Designing a nanobody against the UPF0235 protein F2922_05385

The target was F2922_05385, a UPF0235 family protein from an Actinomycetes bacterium. The site on it combined one face of a helix with nearby strands and a loop, and the binder was a nanobody of 121 residues.

Target sequence: MRLAIRVKPGASRTEVGGLVGEEIAVAITAQAHDGEANMAAIAALAKALGIGKTRIRIVKGATFRSKVVEISLDPGARSEVMKKIWAMRTIPSHK

Starting nanobody: DVQLVESGGGLVQAGGSLRLSCAASGFTISDVDMYWGRQAPGKGREWVSDIQRESDTTYYASSVKGRFTISRDNAKNTLYLQMNNLKPEDTALYYCVKDLDPGVFSFDFVWGQGTQVTVSS

The predicted pose of the binder on its target:
Amino acid sequence: MRLAIRVKPGASRTEVGGLVGEEIAVAITAQAHDGEANMAAIAALAKALGIGKTRIRIVKGATFRSKVVEISLDPGARSEVMKKIWAMRTIPSHK
Amino acid sequence: DVQLVESGGGLVQAGGSLRLSCAASGFTISDVDMYWGRQAPGKGREWVSDIQRESDTTYYASSVKGRFTISRDNAKNTLYLQMNNLKPEDTALYYCVKDLDPGVFSFDFVWGQGTQVTVSS
């Protein structure tokens, strides 16, 4: 499955959820354009979804804050991941 | 131009059945992933089921698997949710959802107004 995210680098803490526009916000402490920023975003998303980092890869926007990721899911895991993704819309953004 | 209209909700006793319909206009329902969601009072929106474009592969939340069946009739451009063995915890506003970007999940959804399902004990 593919998921649209917005990476917010330089945040005070790592946090996944809430929206920037229609994209899931992925806040990370790494700075923008850091070579580790993409890995930090993938790791934060993987933790929030309860899946391994190797199941997530960036397929669009590797050099931009608006990204599309591909998430490889076993059929049995999909239900829990969809439940978590839908819940992220209701998570308030923290300043 | 794009519209989703849900119907078929109502009051039903536990163990009963309802069939929800979602009439779609302005697009072809087989070209996109279609979703059923629900919202109970005081709770967030919950994913219930979806049907994948082209393949008609179906997925269900664990709380409804084996009781609910998602389907679509492409000739009528209509999405369905057959709900069997209803429980009080199924009480919610049920709504259908269209993804705007085929194959990419975003919260840029078109949402119907919803149809109320109330399950009494």

The target's helix offered hydrophobic M82, I85 and W86 between two arginines, R78 and R89. Its strands supplied R2, L3, A4, L19, I24 and V68, and its loop supplied E22. Numbering runs sequentially along each chain and follows no antibody scheme.

Every structure and every effect on binding described here came from computation, not experiment. Each variant made one edit to the template, meaning the best design so far, and was compared with it.

1. D50N changed an aspartate in the binder's CDR2 that formed a salt bridge with the target's R78. The variant was predicted to be a poorer binder than the template and was dropped. It could not be placed on the target with confidence, so its contacts were uncertain, but a neutral amide presumably could not replace the carboxylate's attraction to arginine.

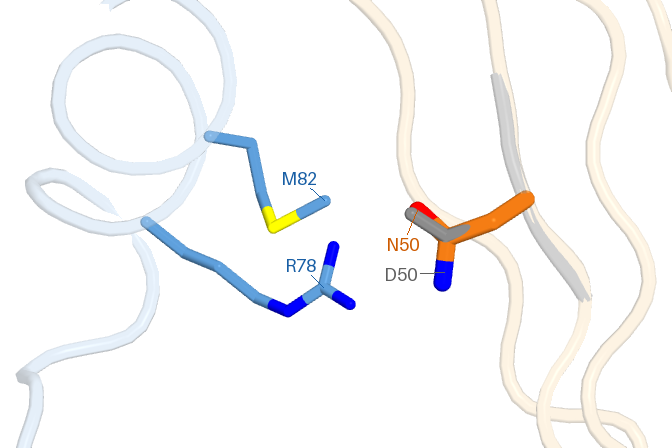
D50N laid onto the template's pose, with the old side chain in gray, the new one in orange, and target residues R78 and M82 in blue. Only one of the repeated predictions is pictured each time, with dashes for its possible hydrogen bonds; the text follows the consensus of the predictions, so the two can differ.

2. Y35F removed the hydroxyl from a CDR1 tyrosine that rested against the target's W86. In the computational screen, binding was predicted to stay about the same, and the template kept Y35. The phenylalanine touched the target's M82 as well as W86, suggesting that the ring could do the packing without the hydroxyl.

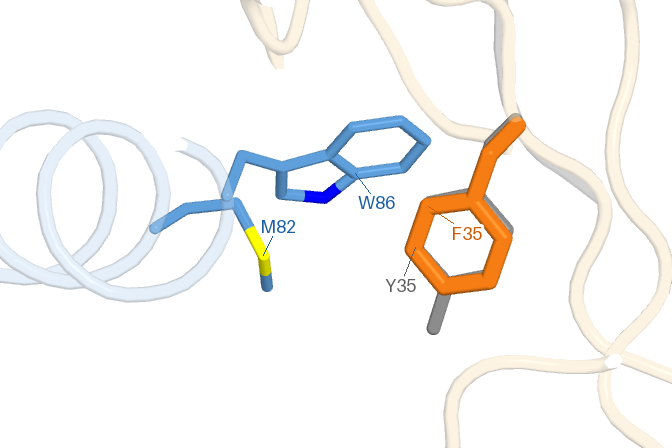
Y35F with target residues M82 and W86.

3. D108N neutralized a CDR3 aspartate that lay against the target's E22, another negative residue. Once it was introduced, the nanobody became a tighter binder in the model, and this variant became the template. N108 still touched E22, and the binder's V104 gained a contact with the target's L3. The amide probably relieved charge repulsion while keeping nearly the same shape.

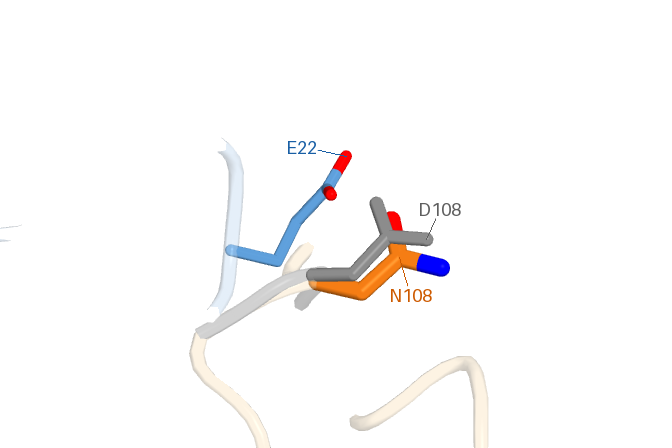
D108N with target residue E22.

4. V104Y put a large ring in place of a CDR3 valine that touched the target's R2, L3, A4 and V68. The edit was computed to be roughly neutral for binding and was not kept. Y104 reached only A4 and V68, while the binder's F107 and W111 lost touch with the target's I24 and R89, respectively. The extra bulk seemed tolerable but brought no advantage.

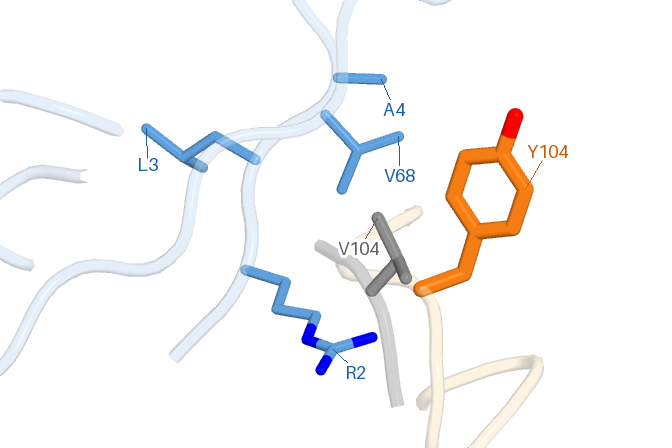
V104Y with target residues R2, L3, A4 and V68.

5. S106N enlarged a CDR3 serine that only grazed the target's A4 and E22. It had essentially no predicted effect on binding, so the serine stayed. N106 settled against E22, but the binder's V104 lost its contact with the target's L3, and the two changes may have offset each other.

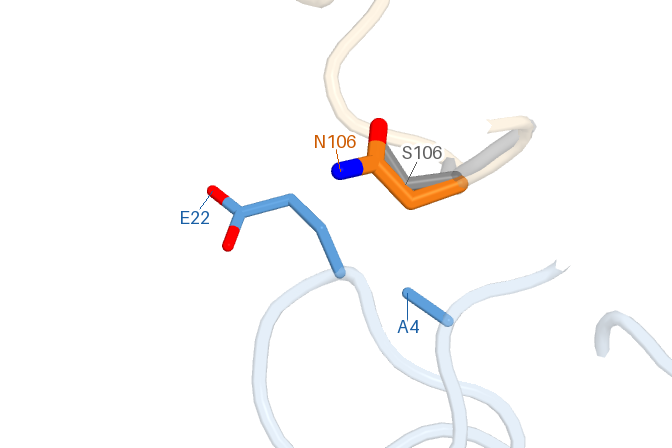
S106N with target residues A4 and E22.

6. Y59L replaced a CDR2 tyrosine that lay against the target's R78. The result was expected to bind more poorly than the template and was set aside. No reliable pose emerged. One possible reason was that leucine, although hydrophobic, lacked a flat surface to lay against the arginine.

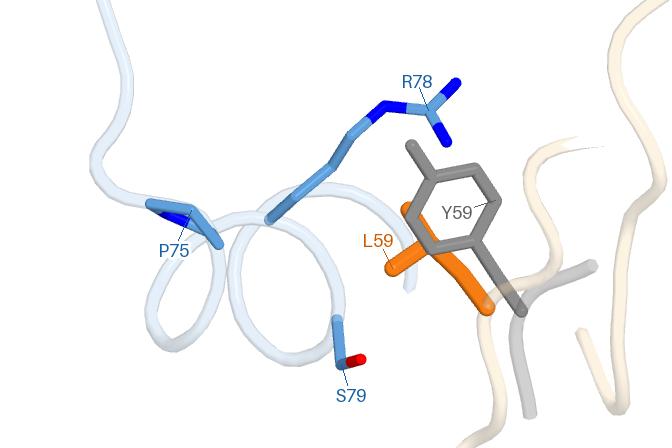
Y59L with target residues P75, R78 and S79.

7. Y59F took only the hydroxyl off the same tyrosine beside the target's R78. The screen predicted about equal binding, and the template stood. F59 still leaned on R78, which fitted the general tendency of aromatic rings to associate with arginine's flat, positive head group.

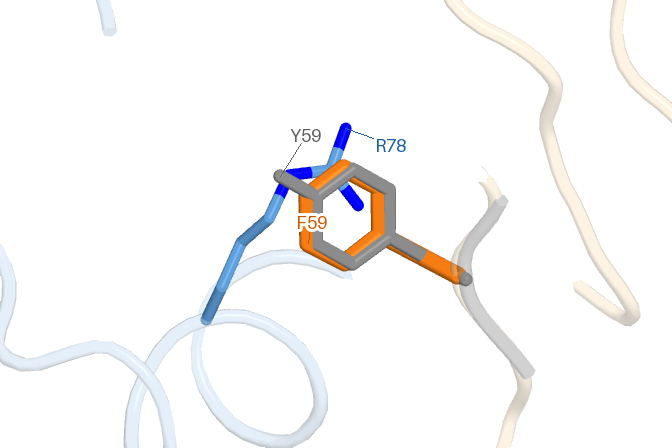
Y59F with target residue R78.

8. Y59T exchanged that tyrosine, the neighbor of the target's R78, for a small, branched, polar residue. With it in place, the nanobody was predicted to be a far weaker binder, and the edit was discarded. The model found no dependable binding arrangement. Losing the ring probably contributed, though there were no trustworthy contacts to explain the size of the drop.

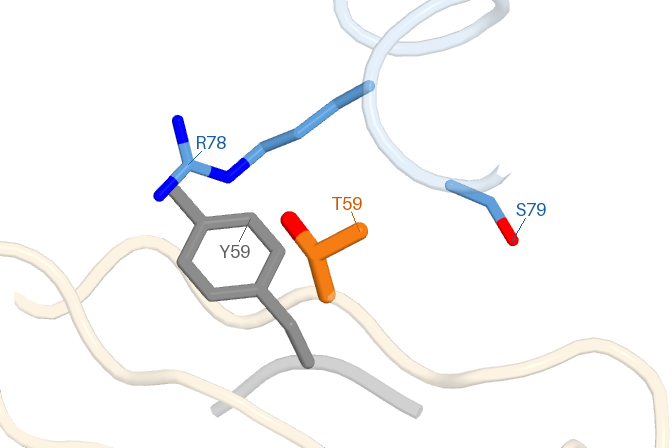
Y59T with target residues R78 and S79.

9. D50E lengthened the binder's salt-bridge partner for the target's R78 by one methylene group. The edit was computed to be unfavorable for binding, and D50 stayed. E50 still formed the salt bridge, so the contacts alone did not explain the loss. The longer, more flexible side chain may have paid a greater price to reach the same partner.

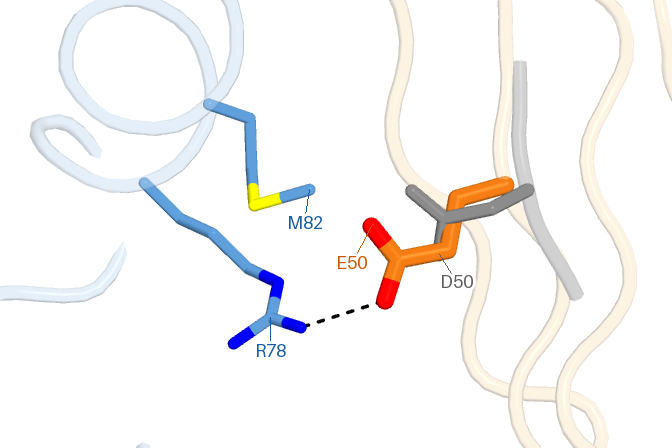
D50E with target residues R78 and M82.

10. E54G removed the side chain of a CDR2 glutamate that had no lasting contact with the target. It made little difference to predicted binding and was not carried forward. The glycine did not engage the target either, so this charge apparently mattered little to the interface.

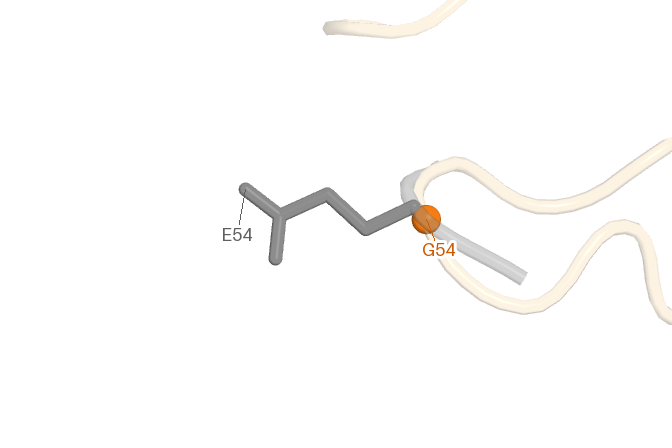
E54G, with no target residue near enough to draw.

11. Y59W placed a larger ring system where the binder's tyrosine met the target's R78. The variant was predicted to be on par with the template, which kept Y59. W59 touched both R78 and the target's P75, while the binder's V104 lost the target's L3. An aromatic face seemed sufficient here, with no benefit from making it wider.

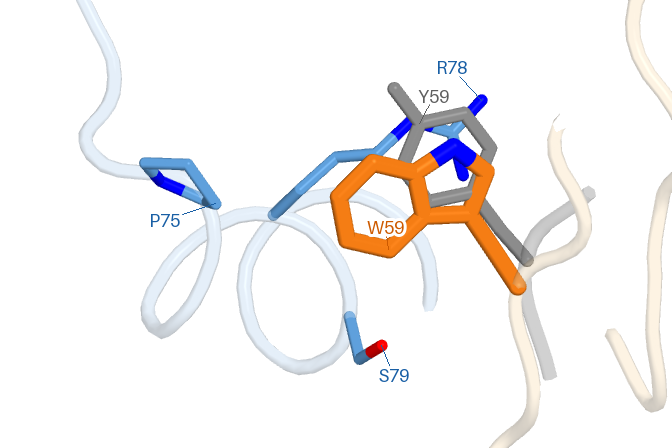
Y59W with target residues P75, R78 and S79.

12. Y59S swapped the binder's ring against the target's R78 for a short side chain bearing a hydroxyl. In the screen it was predicted to weaken binding, and it was dropped. S59 formed a hydrogen bond with R78, and the binder's Y35 gained the target's M82. However, the binder's V104 lost the target's R2 and L3, and its W111 lost R89. The hydrogen bond apparently could not stand in for aromatic packing.

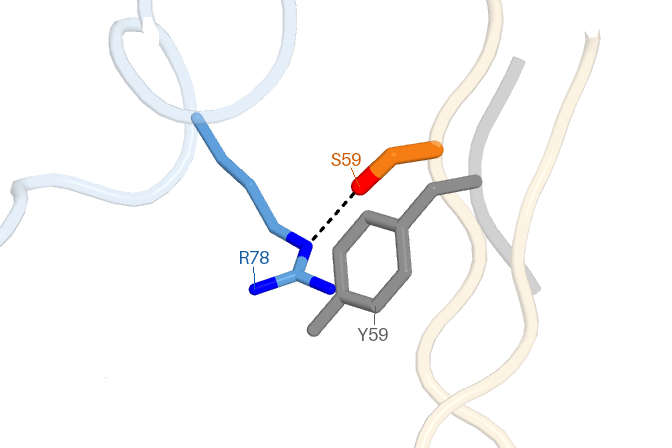
Y59S with target residue R78.

13. V32A trimmed a CDR1 valine that made no consistent contact with the target. Once it was introduced, the nanobody was modelled as a tighter binder, so V32A joined D108N in the template. A32 had no regular partner on the target either, and the contacts did not explain the gain. An indirect effect on loop shape was one possibility.

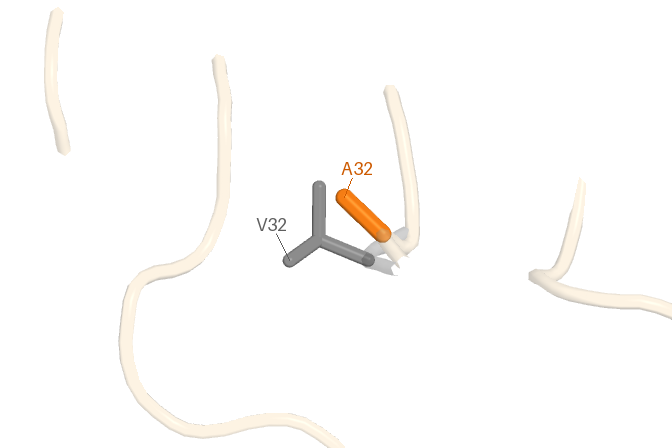
V32A, with no target residue near enough to draw.

14. F107W enlarged a CDR3 phenylalanine that sat among the target's L19, E22, I24, I85, W86 and R89 and shared a backbone hydrogen bond with E22. The edit was predicted to be unfavorable and was not kept. W107 retained the other contacts but lost I85 and the hydrogen bond. The indole was probably too bulky to sit as the phenyl ring had.

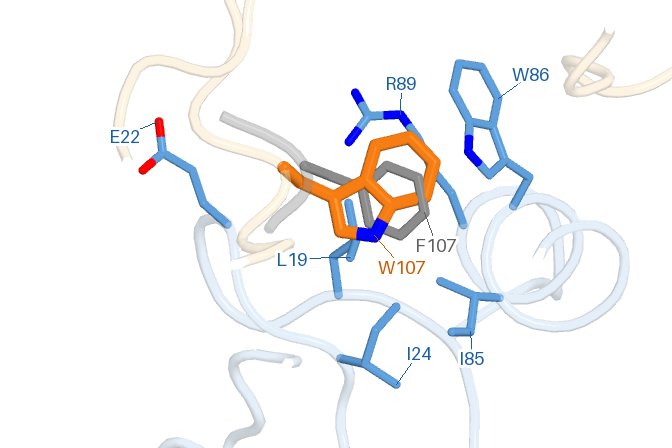
F107W with target residues L19, E22, I24, I85, W86 and R89.

15. N108M replaced the binder's asparagine against the target's E22 with a longer, nonpolar residue. It weakened predicted binding, and N108 stayed. M108 still touched E22, but the binder's neighboring F109 lost its contact with the target's W86. Being uncharged was apparently not enough, and a compact polar amide seemed to suit this spot better than either aspartate or methionine.

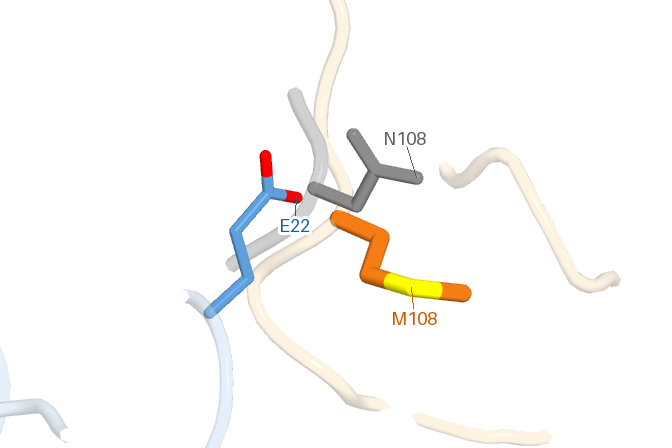
N108M with target residue E22.

16. F105H altered a CDR3 phenylalanine that nestled against the target's L3, M82 and I85, its backbone hydrogen-bonded to the backbone of R2 and A4. The variant was predicted to be a poorer binder than the template and was set aside. H105 held no stable contact, and the binder's F107 lost the target's W86. The smaller, more polar ring probably anchored poorly in this hydrophobic patch, loosening the backbone pairing too.

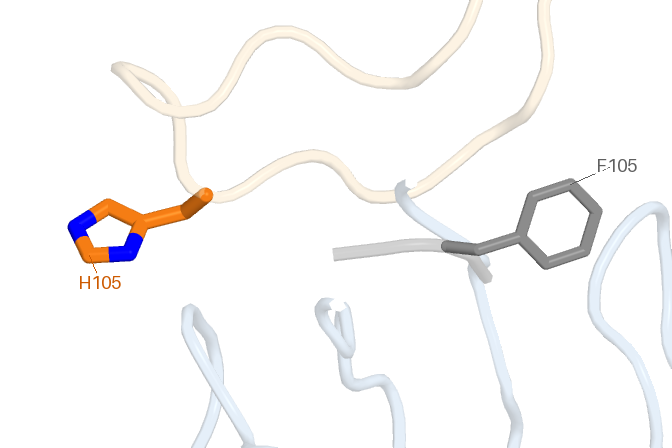
F105H, with the old binder laid onto the new pose and no target residue near enough to draw.

17. D99N neutralized a CDR3 aspartate that had no persistent contact with the target. The screen predicted stronger binding, and the edit entered the template alongside V32A and D108N. N99 also lacked a steady partner, although the binder's framework residue W47 gained a contact with the target's K83. The benefit was presumably indirect, perhaps through the shape of CDR3, but the contacts did not show how it arose.

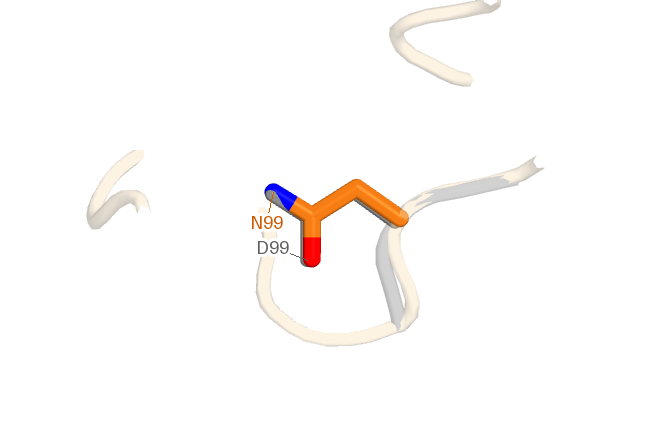
D99N, with no target residue near enough to draw.

18. F105P put proline at the binder position that paired with the backbone of the target's R2 and A4 and touched its L3, M82 and I85. With this edit, the nanobody became a far weaker binder in the model, and F105 stayed. P105 made no lasting contact, and the pose shifted. The binder's Y60 lost its backbone hydrogen bond to the target's S79 and its V104 lost R2 and A4, while its Y35 and Y95 picked up the target's M82 and W86, respectively. Lacking both an aromatic ring and a backbone NH, proline probably undid the packing and the strand pairing together.

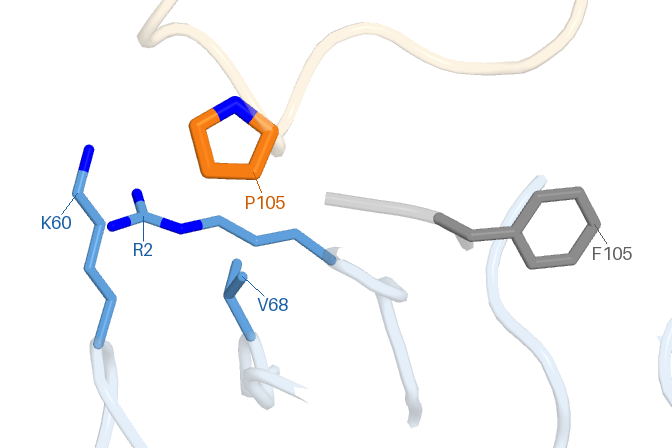
F105P, with the old binder laid onto the new pose and target residues R2, K60 and V68 drawn.

The best design overall was variant 17, carrying V32A, D99N and D108N. It was predicted to bind far better than the starting nanobody, and its interface was modelled with moderate confidence.

Final nanobody: DVQLVESGGGLVQAGGSLRLSCAASGFTISDADMYWGRQAPGKGREWVSDIQRESDTTYYASSVKGRFTISRDNAKNTLYLQMNNLKPEDTALYYCVKNLDPGVFSFNFVWGQGTQVTVSS

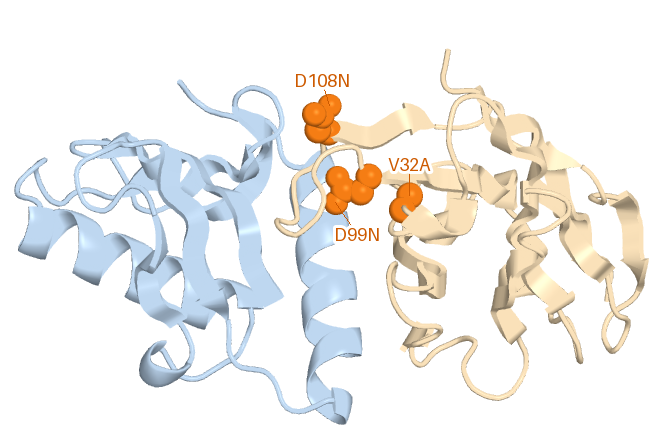
The whole final complex, with the target in pale blue, the binder in pale orange, and the side chains that differ from the start as orange spheres.

What did this target want from a binder? The predictions favored a CDR3 anchored by two phenylalanines. F105 paired its backbone with the target's R2 and A4 and packed against L3, M82 and I85. F107 bonded to the backbone of the target's E22 and sat among L19, I24, I85, W86 and R89. Histidine or proline at 105 and tryptophan at 107 were all disfavored. Facing the target's R78, the predictions favored aspartate at 50 over asparagine or glutamate, and an aromatic ring at 59, where tyrosine, phenylalanine and tryptophan did about equally well and leucine, serine and especially threonine fell short.

Around these anchors, the binder's aromatic Y35, W47, F109 and W111 gathered on the target's W86, and positions 35, 54, 104 and 106 each tolerated the one alternative tried. Beside the target's E22, the predictions favored a small neutral amide at 108 and argued against an acid or a long nonpolar side chain. They also favored alanine at 32 and asparagine at 99, two positions that mattered in the model without steadily touching the target.